Substitutions in a minibinder against bacterial DinB

The starting design was a 79-residue helical minibinder, modelled against the bacterial damage-inducible protein DinB.

Target sequence: MVDIVDYLHRLFAYDDWANREVLGALHSAATPPARSLKLIAHILSAEGLWLARLSQQKAVLPVWPDLTFAECDAEAERLAVSWRSYLEECQEHGLSRQIEYVNSKGESWTSRVDDVLLHVVTHSAYHRGQIASDMRAAGLTPAYTDFIHGVRQGLVK

Starting binder: SISVDDLSEEEQQEVLKEFRYSLEENNFGALSAEDKEEMQAFIDAGDLKNVVRLLAKAFGMDDDDDDDLLEEVIHFFFN

The two are predicted to dock like this:
Amino acid sequence: MVDIVDYLHRLFAYDDWANREVLGALHSAATPPARSLKLIAHILSAEGLWLARLSQQKAVLPVWPDLTFAECDAEAERLAVSWRSYLEECQEHGLSRQIEYVNSKGESWTSRVDDVLLHVVTHSAYHRGQIASDMRAAGLTPAYTDFIHGVRQGLVK
Amino acid sequence: SISVDDLSEEEQQEVLKEFRYSLEENNFGALSAEDKEEMQAFIDAGDLKNVVRLLAKAFGMDDDDDDDLLEEVIHFFFN
């Protein structure tokens, strides 16, 4: 029987796999769209920002960072380890607790932990869709990152 | 689509306030130092049109039709 914390592990494993597929597709392209590297870097920085908010730590990267492919690879690896560690300590009863933060517009918000965790995965998927659209418009082949595809390939357990 | 000219002065100032906060918080690490200085100058002048144009160009959204850049830029940075 899969409980909610186990399902969150699956979602974050998917997210890590999907981000790496996008990085690989962009790296293999001769001339990736100008904003695509900025978008994947933003995905990774936003994930780090949310983890910092959940852990009451300071974010290291700007929300829209200037990263090379190598720096994106390193950040993706760091995030995979850090999110796994966070979720391993997660307990179902703590998922409804709230955190306070100031968003990128300077607005004060309070959000539930479970909503934040779902937001990280869905926000990443939203921007991966933008990258895929931009790549196709440029005549390039985007990464295939549908959740069910990852499950079928045994890349998401 | 919505252009800058469709916004009241008050609405434009609210959008500029959001961009000012983001710039002051160093959210735009991908901008050069020169672009950040220019963005700050446009914000200080209340010139939302040129803030939008600067960001669109820097992030690869710049095209020949400026009429819909505001909506595209807002969606890109604040979504």

The binder's loop from N27 to A30 lay along target V63 and W64, making backbone hydrogen bonds to W64. Binder F28, F59, F76 and F77 gathered around that same tryptophan, with F59 also touching target K38 and F76 reaching target R35 and L39. At a second patch, binder E18, Y21 and F78 met the target's S104 to G106 stretch.

All structures and outcomes here came from computational prediction, and none was measured. Each variant was built on the running best and compared with it.

1. N27→F changed a loop residue that rested against target V63 and shared a backbone hydrogen bond with target W64. Modelling against the target placed it far below the running best. The variant could not be positioned with confidence, so there were no new contacts to read. A bulky ring may have been incompatible with the close approach of the two backbones.

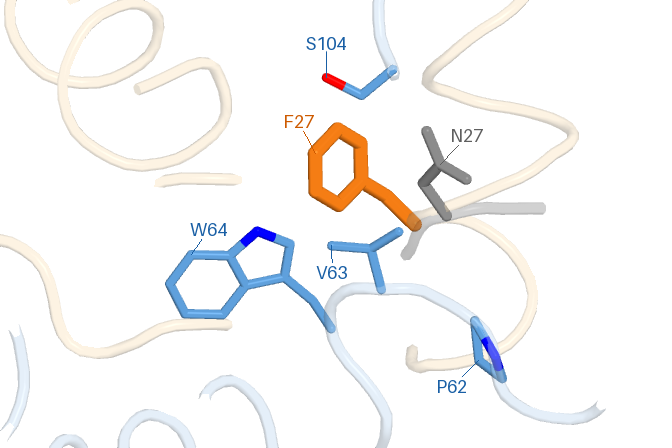
N27→F near target P62, V63, W64 and S104, with the old side chain gray, the new one orange and target residues blue. Each close-up shows one of several predicted models, with close polar atoms joined by dashes; the description keeps to bonds found in a majority of the models.

2. E18→D and N27→Q came together. E18, in helix 1, touched target K105 near the like-charged target E107, while N27 lay on target V63. Predicted binding after the pair was about unchanged. D18 formed a salt bridge with K105 but remained close to E107. Q27 kept the old contacts and added a hydrogen bond to the V63 backbone, while binder F76 lost touch with target R35. The new polar bonds may have barely repaid the cost of shedding water.

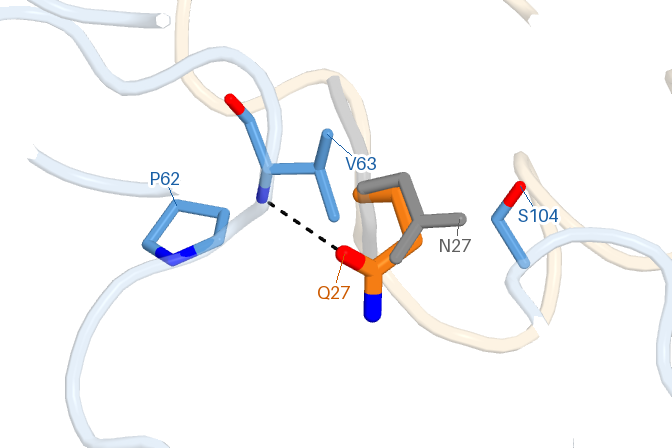
N27→Q beside target P62, V63 and S104.

3. E18→A was paired with N26→G. The glutamate had sat against target K105 and near target E107, and the loop asparagine had only grazed target P62. As far as predicted binding went, the pair was beneficial, and it became the running best. A18 still touched K105, and G26 still just brushed P62. Removing an acid near E107 may have relieved repulsion, or glycine may have eased the loop's turn, but neither substitution was tested alone.

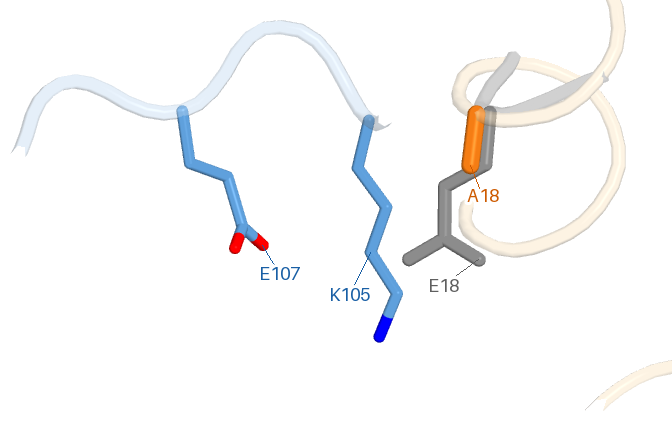
E18→A beside target K105 and E107.

4. N27→T replaced the asparagine lying against target V63 and backbone-bonded to target W64. Put simply, the binder was predicted to stick less tightly. T27 kept the W64 bond but lost the packing on V63, and a new hydrogen bond from binder S22 to the target S104 backbone did not compensate. Threonine branches right beside the backbone, which probably gave it the wrong shape to reach V63.

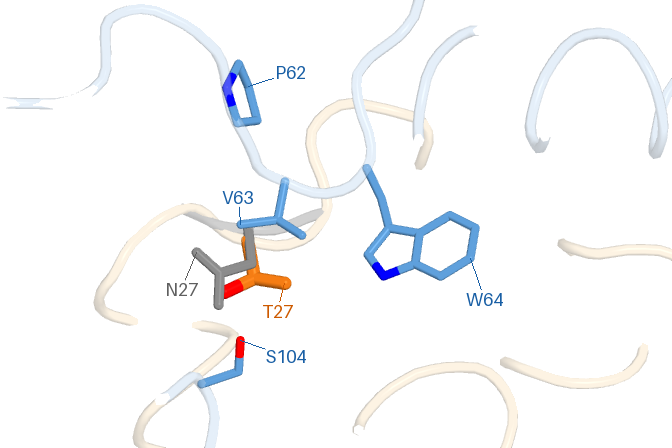
N27→T with target P62, V63, W64 and S104.

5. N27→D put an acid at the same position, next to target V63 and W64. The calculation placed it about level with the running best. D27 preserved both the V63 packing and the W64 backbone bond. Aspartate has nearly the outline of asparagine, which suggested that shape mattered more here than charge.

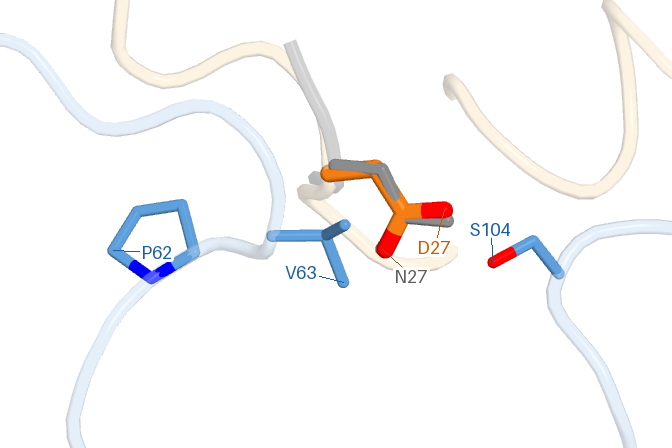
N27→D near target P62, V63 and S104.

6. F59→V shrank a helix 3 residue that touched both target K38 and W64. Predicted binding after this substitution was reduced. V59 reached only K38, and the hydrogen bonds from binder A58 to target K38 and from binder N79 to target Y126 disappeared. The backbones of binder F77 and N79 gained bonds to target W64 and H42, respectively. Valine was probably too short to replace the ring against the tryptophan.

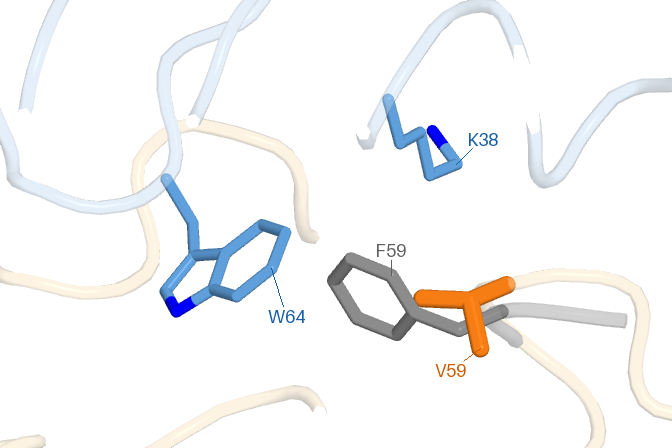
F59→V with target K38 and W64.

7. F78→Y and N79→F altered the binder's C-terminus. F78 had leaned on target S104 and K105, and N79 had hydrogen-bonded to target Y126 and, through its backbone, to target H123. For predicted binding, the pair was detrimental. Y78 hardly reached S104, while F79 traded the old bonds for backbone bonds to S104. Losing either the packing at 78 or the polar anchor at 79 could have been responsible.

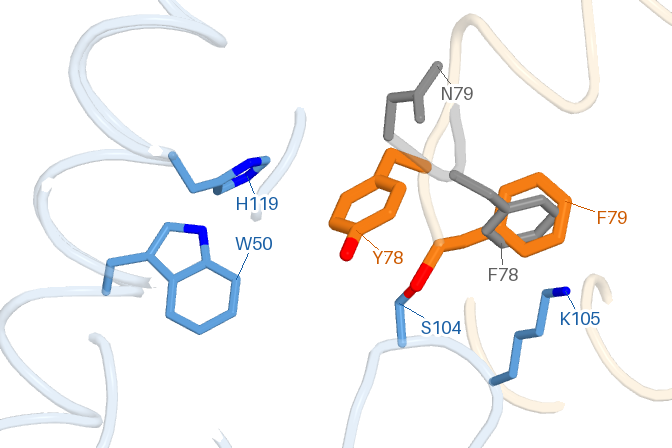
N79→F and F78→Y near target W50, S104, K105 and H119, with the old binder laid onto the new pose.

8. E72→S removed a helix 4 glutamate that formed a salt bridge with target R35. In short, the binder was expected to stick much as before. S72 made no lasting contact with the target. The bridge apparently contributed little, as is common for charge pairs that compete with water.

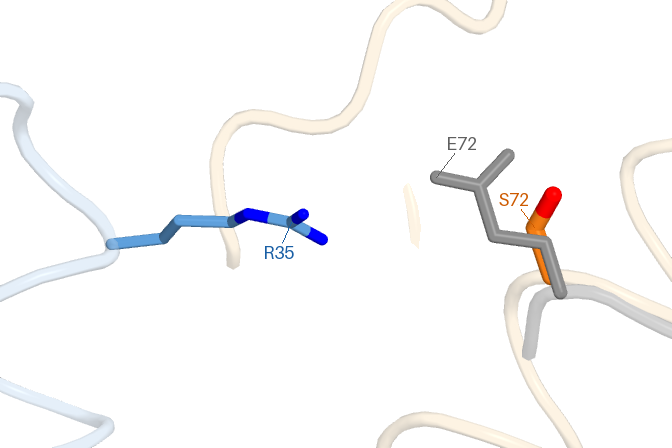
E72→S near target R35.

9. Y21→H was combined with F59→W. Y21, in helix 1, covered target V102, S104, K105 and G106, while F59 lay against target K38 and W64. Modelling placed the pair below the running best. H21 hydrogen-bonded to the G106 backbone but no longer covered V102 or S104, whereas W59 kept both of its partners. Binder A30 gained contact with target D66, and binder N79 lost its bond to target Y126. Histidine's smaller footprint was a plausible cause, though tryptophan's bulk could also have hurt.

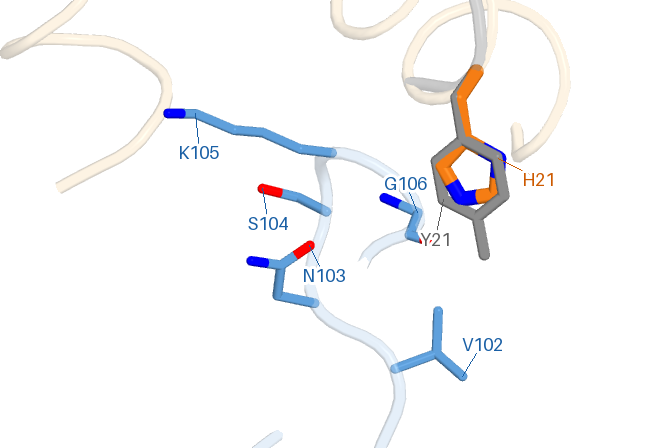
Y21→H against target V102, N103, S104, K105 and G106.

10. F77→Y and F78→D changed neighbors in helix 4, the first resting on target W64 and the second on target S104 and K105. Computed binding afterward was essentially unchanged. Y77 stayed on W64 and added a backbone hydrogen bond to S104, while D78 gave up S104 and formed a salt bridge with K105. Binder A30, F59 and F76 picked up contacts with target K38, R35 and H127, respectively, but binder N79 lost its bonds to target H123 and Y126. Gains and losses seemed to cancel.

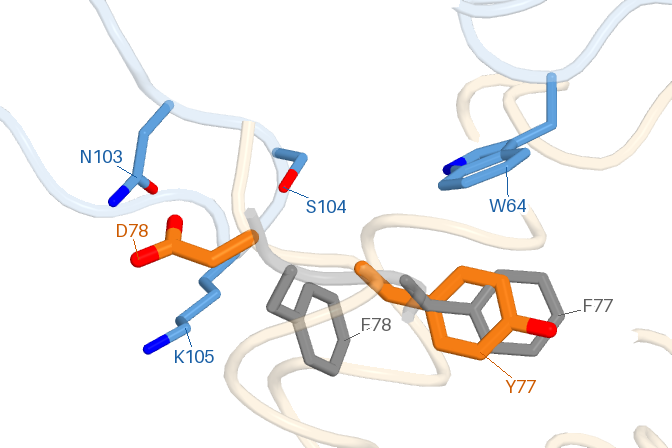
F78→D and F77→Y with target W64, N103, S104 and K105.

11. F77→I swapped a ring lying on target W64 for a branched aliphatic side chain. As far as modelled binding went, it was beneficial, and it was carried forward. I77 made a backbone hydrogen bond to W64 in place of the packing. Binder A30 now nestled against target K38 and W64, and the backbone of binder N79 bonded to target H42. Removing one ring from a crowded cluster may have let the surrounding residues settle closer.

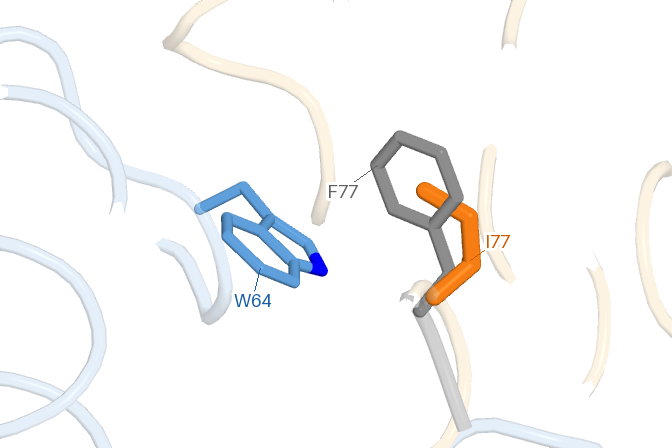
F77→I beside target W64.

12. N27→D was tried again, now alongside I77, with the asparagine still contacting target V63 and W64. Put simply, the binder was predicted to hold on about as before. D27 again kept the packing and the backbone bond, supporting the idea that a similarly shaped side chain could stand in here.

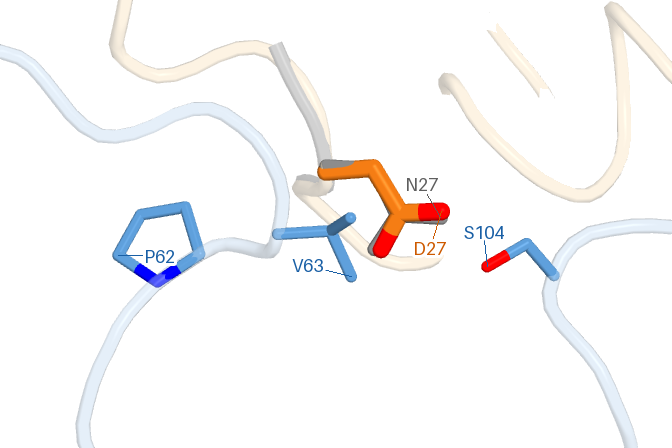
N27→D next to target P62, V63 and S104.

13. G60→D came with H75→N. G60, in the loop after helix 3, only skimmed target R35, and H75 in helix 4 had no consistent target contact. The prediction placed the pair above the running best, which it replaced. D60 lay against R35, while N75 still made no stable contact. An acid beside an arginine was an attractive explanation, but no salt bridge was seen, and an indirect contribution from N75 could not be excluded.

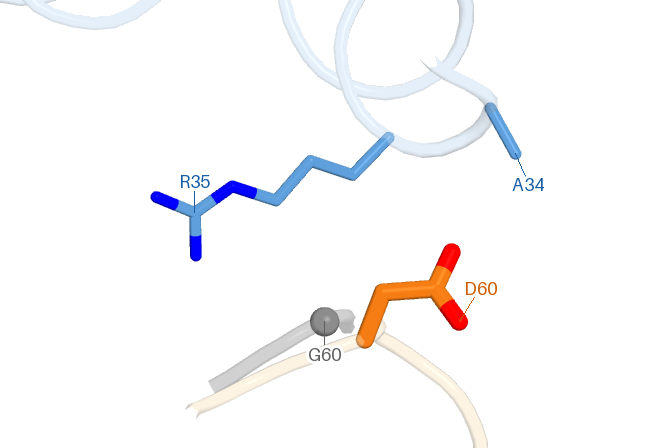
G60→D beside target A34 and R35.

14. A18→Y and A58→G were made together. A18 touched target K105, and the backbone of A58, in helix 3, hydrogen-bonded to target K38. Predicted binding after the pair was sharply reduced. No reliable placement of the binder emerged. Tyrosine might have crowded the K105 region, or glycine might have loosened helix 3, and this variant could not separate the two.

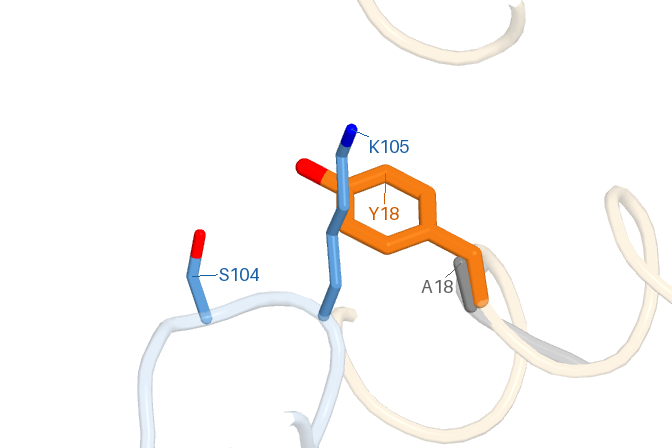
A18→Y near target S104 and K105, with the variant laid onto the earlier design's pose.

15. A18→Y was next combined with N27→D, changing the residues that met target K105 and target V63 and W64, respectively. For computed binding, the combination was strongly detrimental. Again the model found no convincing arrangement of the complex. Since D27 had twice been tolerated alone, suspicion fell on the tyrosine.

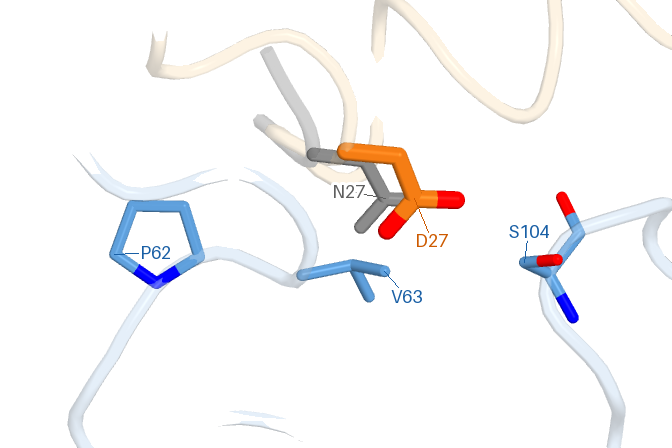
N27→D near target P62, V63 and S104, with the variant laid onto the earlier design's pose.

16. F78→E and N79→Q returned to the C-terminus. F78 rested on target S104 and K105, while N79 touched target Y126 and made backbone hydrogen bonds to target H42, H123 and H127. In plain terms, the binder was predicted to stick far less tightly. E78 formed a salt bridge with K105 but left S104. Q79 shifted to touch target H42, V63 and H123, hydrogen-bonding to target R53, S104 and H123. Binder F76 lost target R35, and the backbone bond to target W64 passed from binder I77 to F76. An acid at 78 had been tolerated in variant 10, so the longer side chains may have displaced the tail, though neither was isolated.

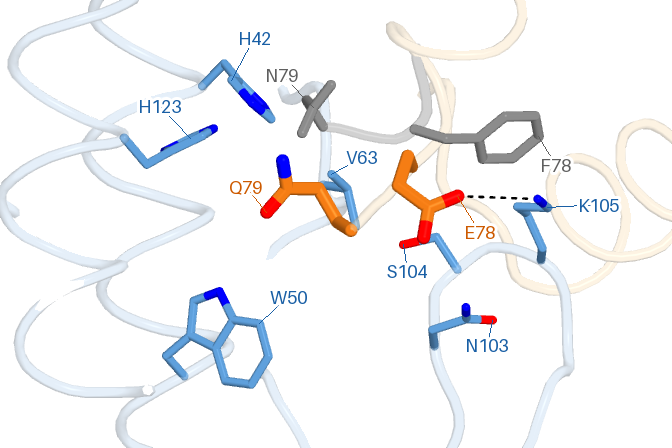
N79→Q and F78→E among target H42, W50, V63, N103, S104, K105 and H123, with the old binder laid onto the new pose.

17. A18→Y was made alone, replacing the methyl group that touched target K105. Modelling placed it far below the running best. The binder had no dependable pose, so tyrosine by itself was enough to reproduce the losses in variants 14 and 15. Alanine, aspartate and glutamate had all been accommodated here, suggesting too little room for a large, rigid ring.

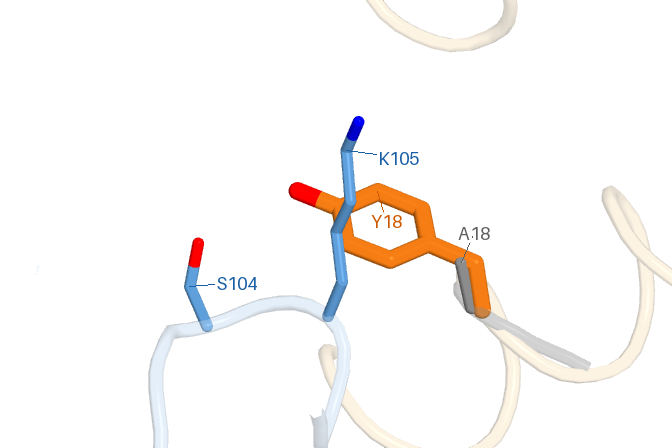
A18→Y alone near target S104 and K105, with the variant laid onto the earlier design's pose.

18. A18→Y was paired with K49→R. A18 lay against target K105, whereas K49 in helix 3 had no persistent contact with the target. Expected binding after the pair was greatly reduced. The binder's position was once more uncertain. Y18 could account for that, so little was learned about arginine beyond its failure to rescue the variant.

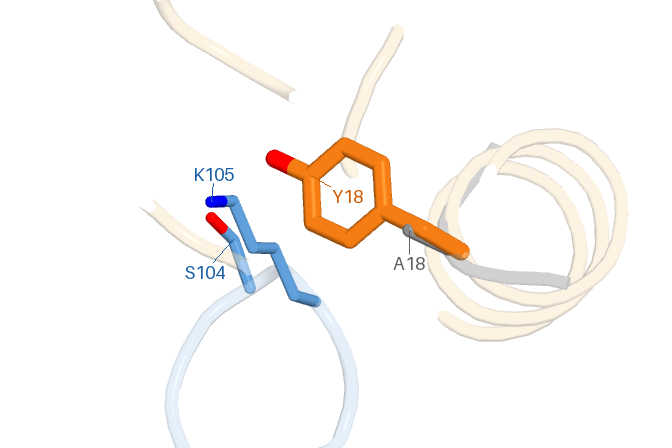
A18→Y from the paired variant near target S104 and K105, laid onto the earlier design's pose.

19. E24→N removed a charge from a helix 1 position with no regular target contact. As far as predicted binding went, it was neutral, and it was not kept. N24 also stayed clear of the target, which probably explained why the change mattered so little.

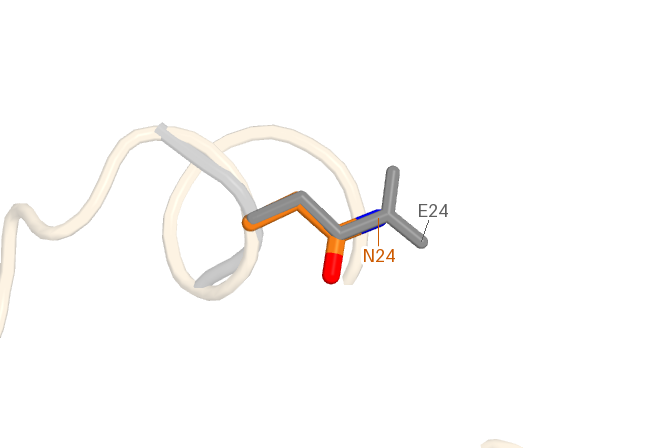
E24→N, with no target residue close enough to be drawn.

The best design overall was variant 13, carrying E18→A, N26→G, G60→D, H75→N and F77→I. Its predicted binding was far better than that of the start, and its interface was modelled with confidence.

Final binder: SISVDDLSEEEQQEVLKAFRYSLEEGNFGALSAEDKEEMQAFIDAGDLKNVVRLLAKAFDMDDDDDDDLLEEVINFIFN

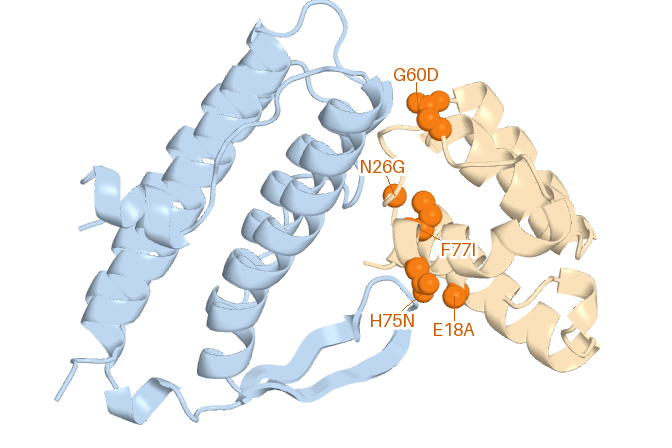
The whole final complex, with the target pale blue, the binder pale orange and side chains that differ from the start as orange spheres.

The predictions favored a binder built around target W64, with backbone hydrogen bonds from binder positions 27, 29, 30 and 77 and packing from F28, A30, F59 and F76. Position 27 suited asparagine, aspartate or possibly glutamine, all able to rest on target V63. Phenylalanine remained the best-supported choice at 59, whereas isoleucine outperformed it at 77. Aspartate at 60, against target R35, was favored with the caveat that it arrived together with N75.

At the target's V102 to G106 patch, the favored arrangement was a small residue at binder position 18, the broad ring of Y21 and phenylalanine at 78. The terminal N79 sat among target H42, H123, Y126 and H127, and both variants that replaced it fared worse, although each also changed position 78.

The predictions argued against aromatic bulk at 18 or 27, threonine at 27 and valine at 59. They also gave little reason to chase salt bridges, since no variant that added one to target K105 improved, and removing the one from binder E72 to target R35 made no appreciable difference.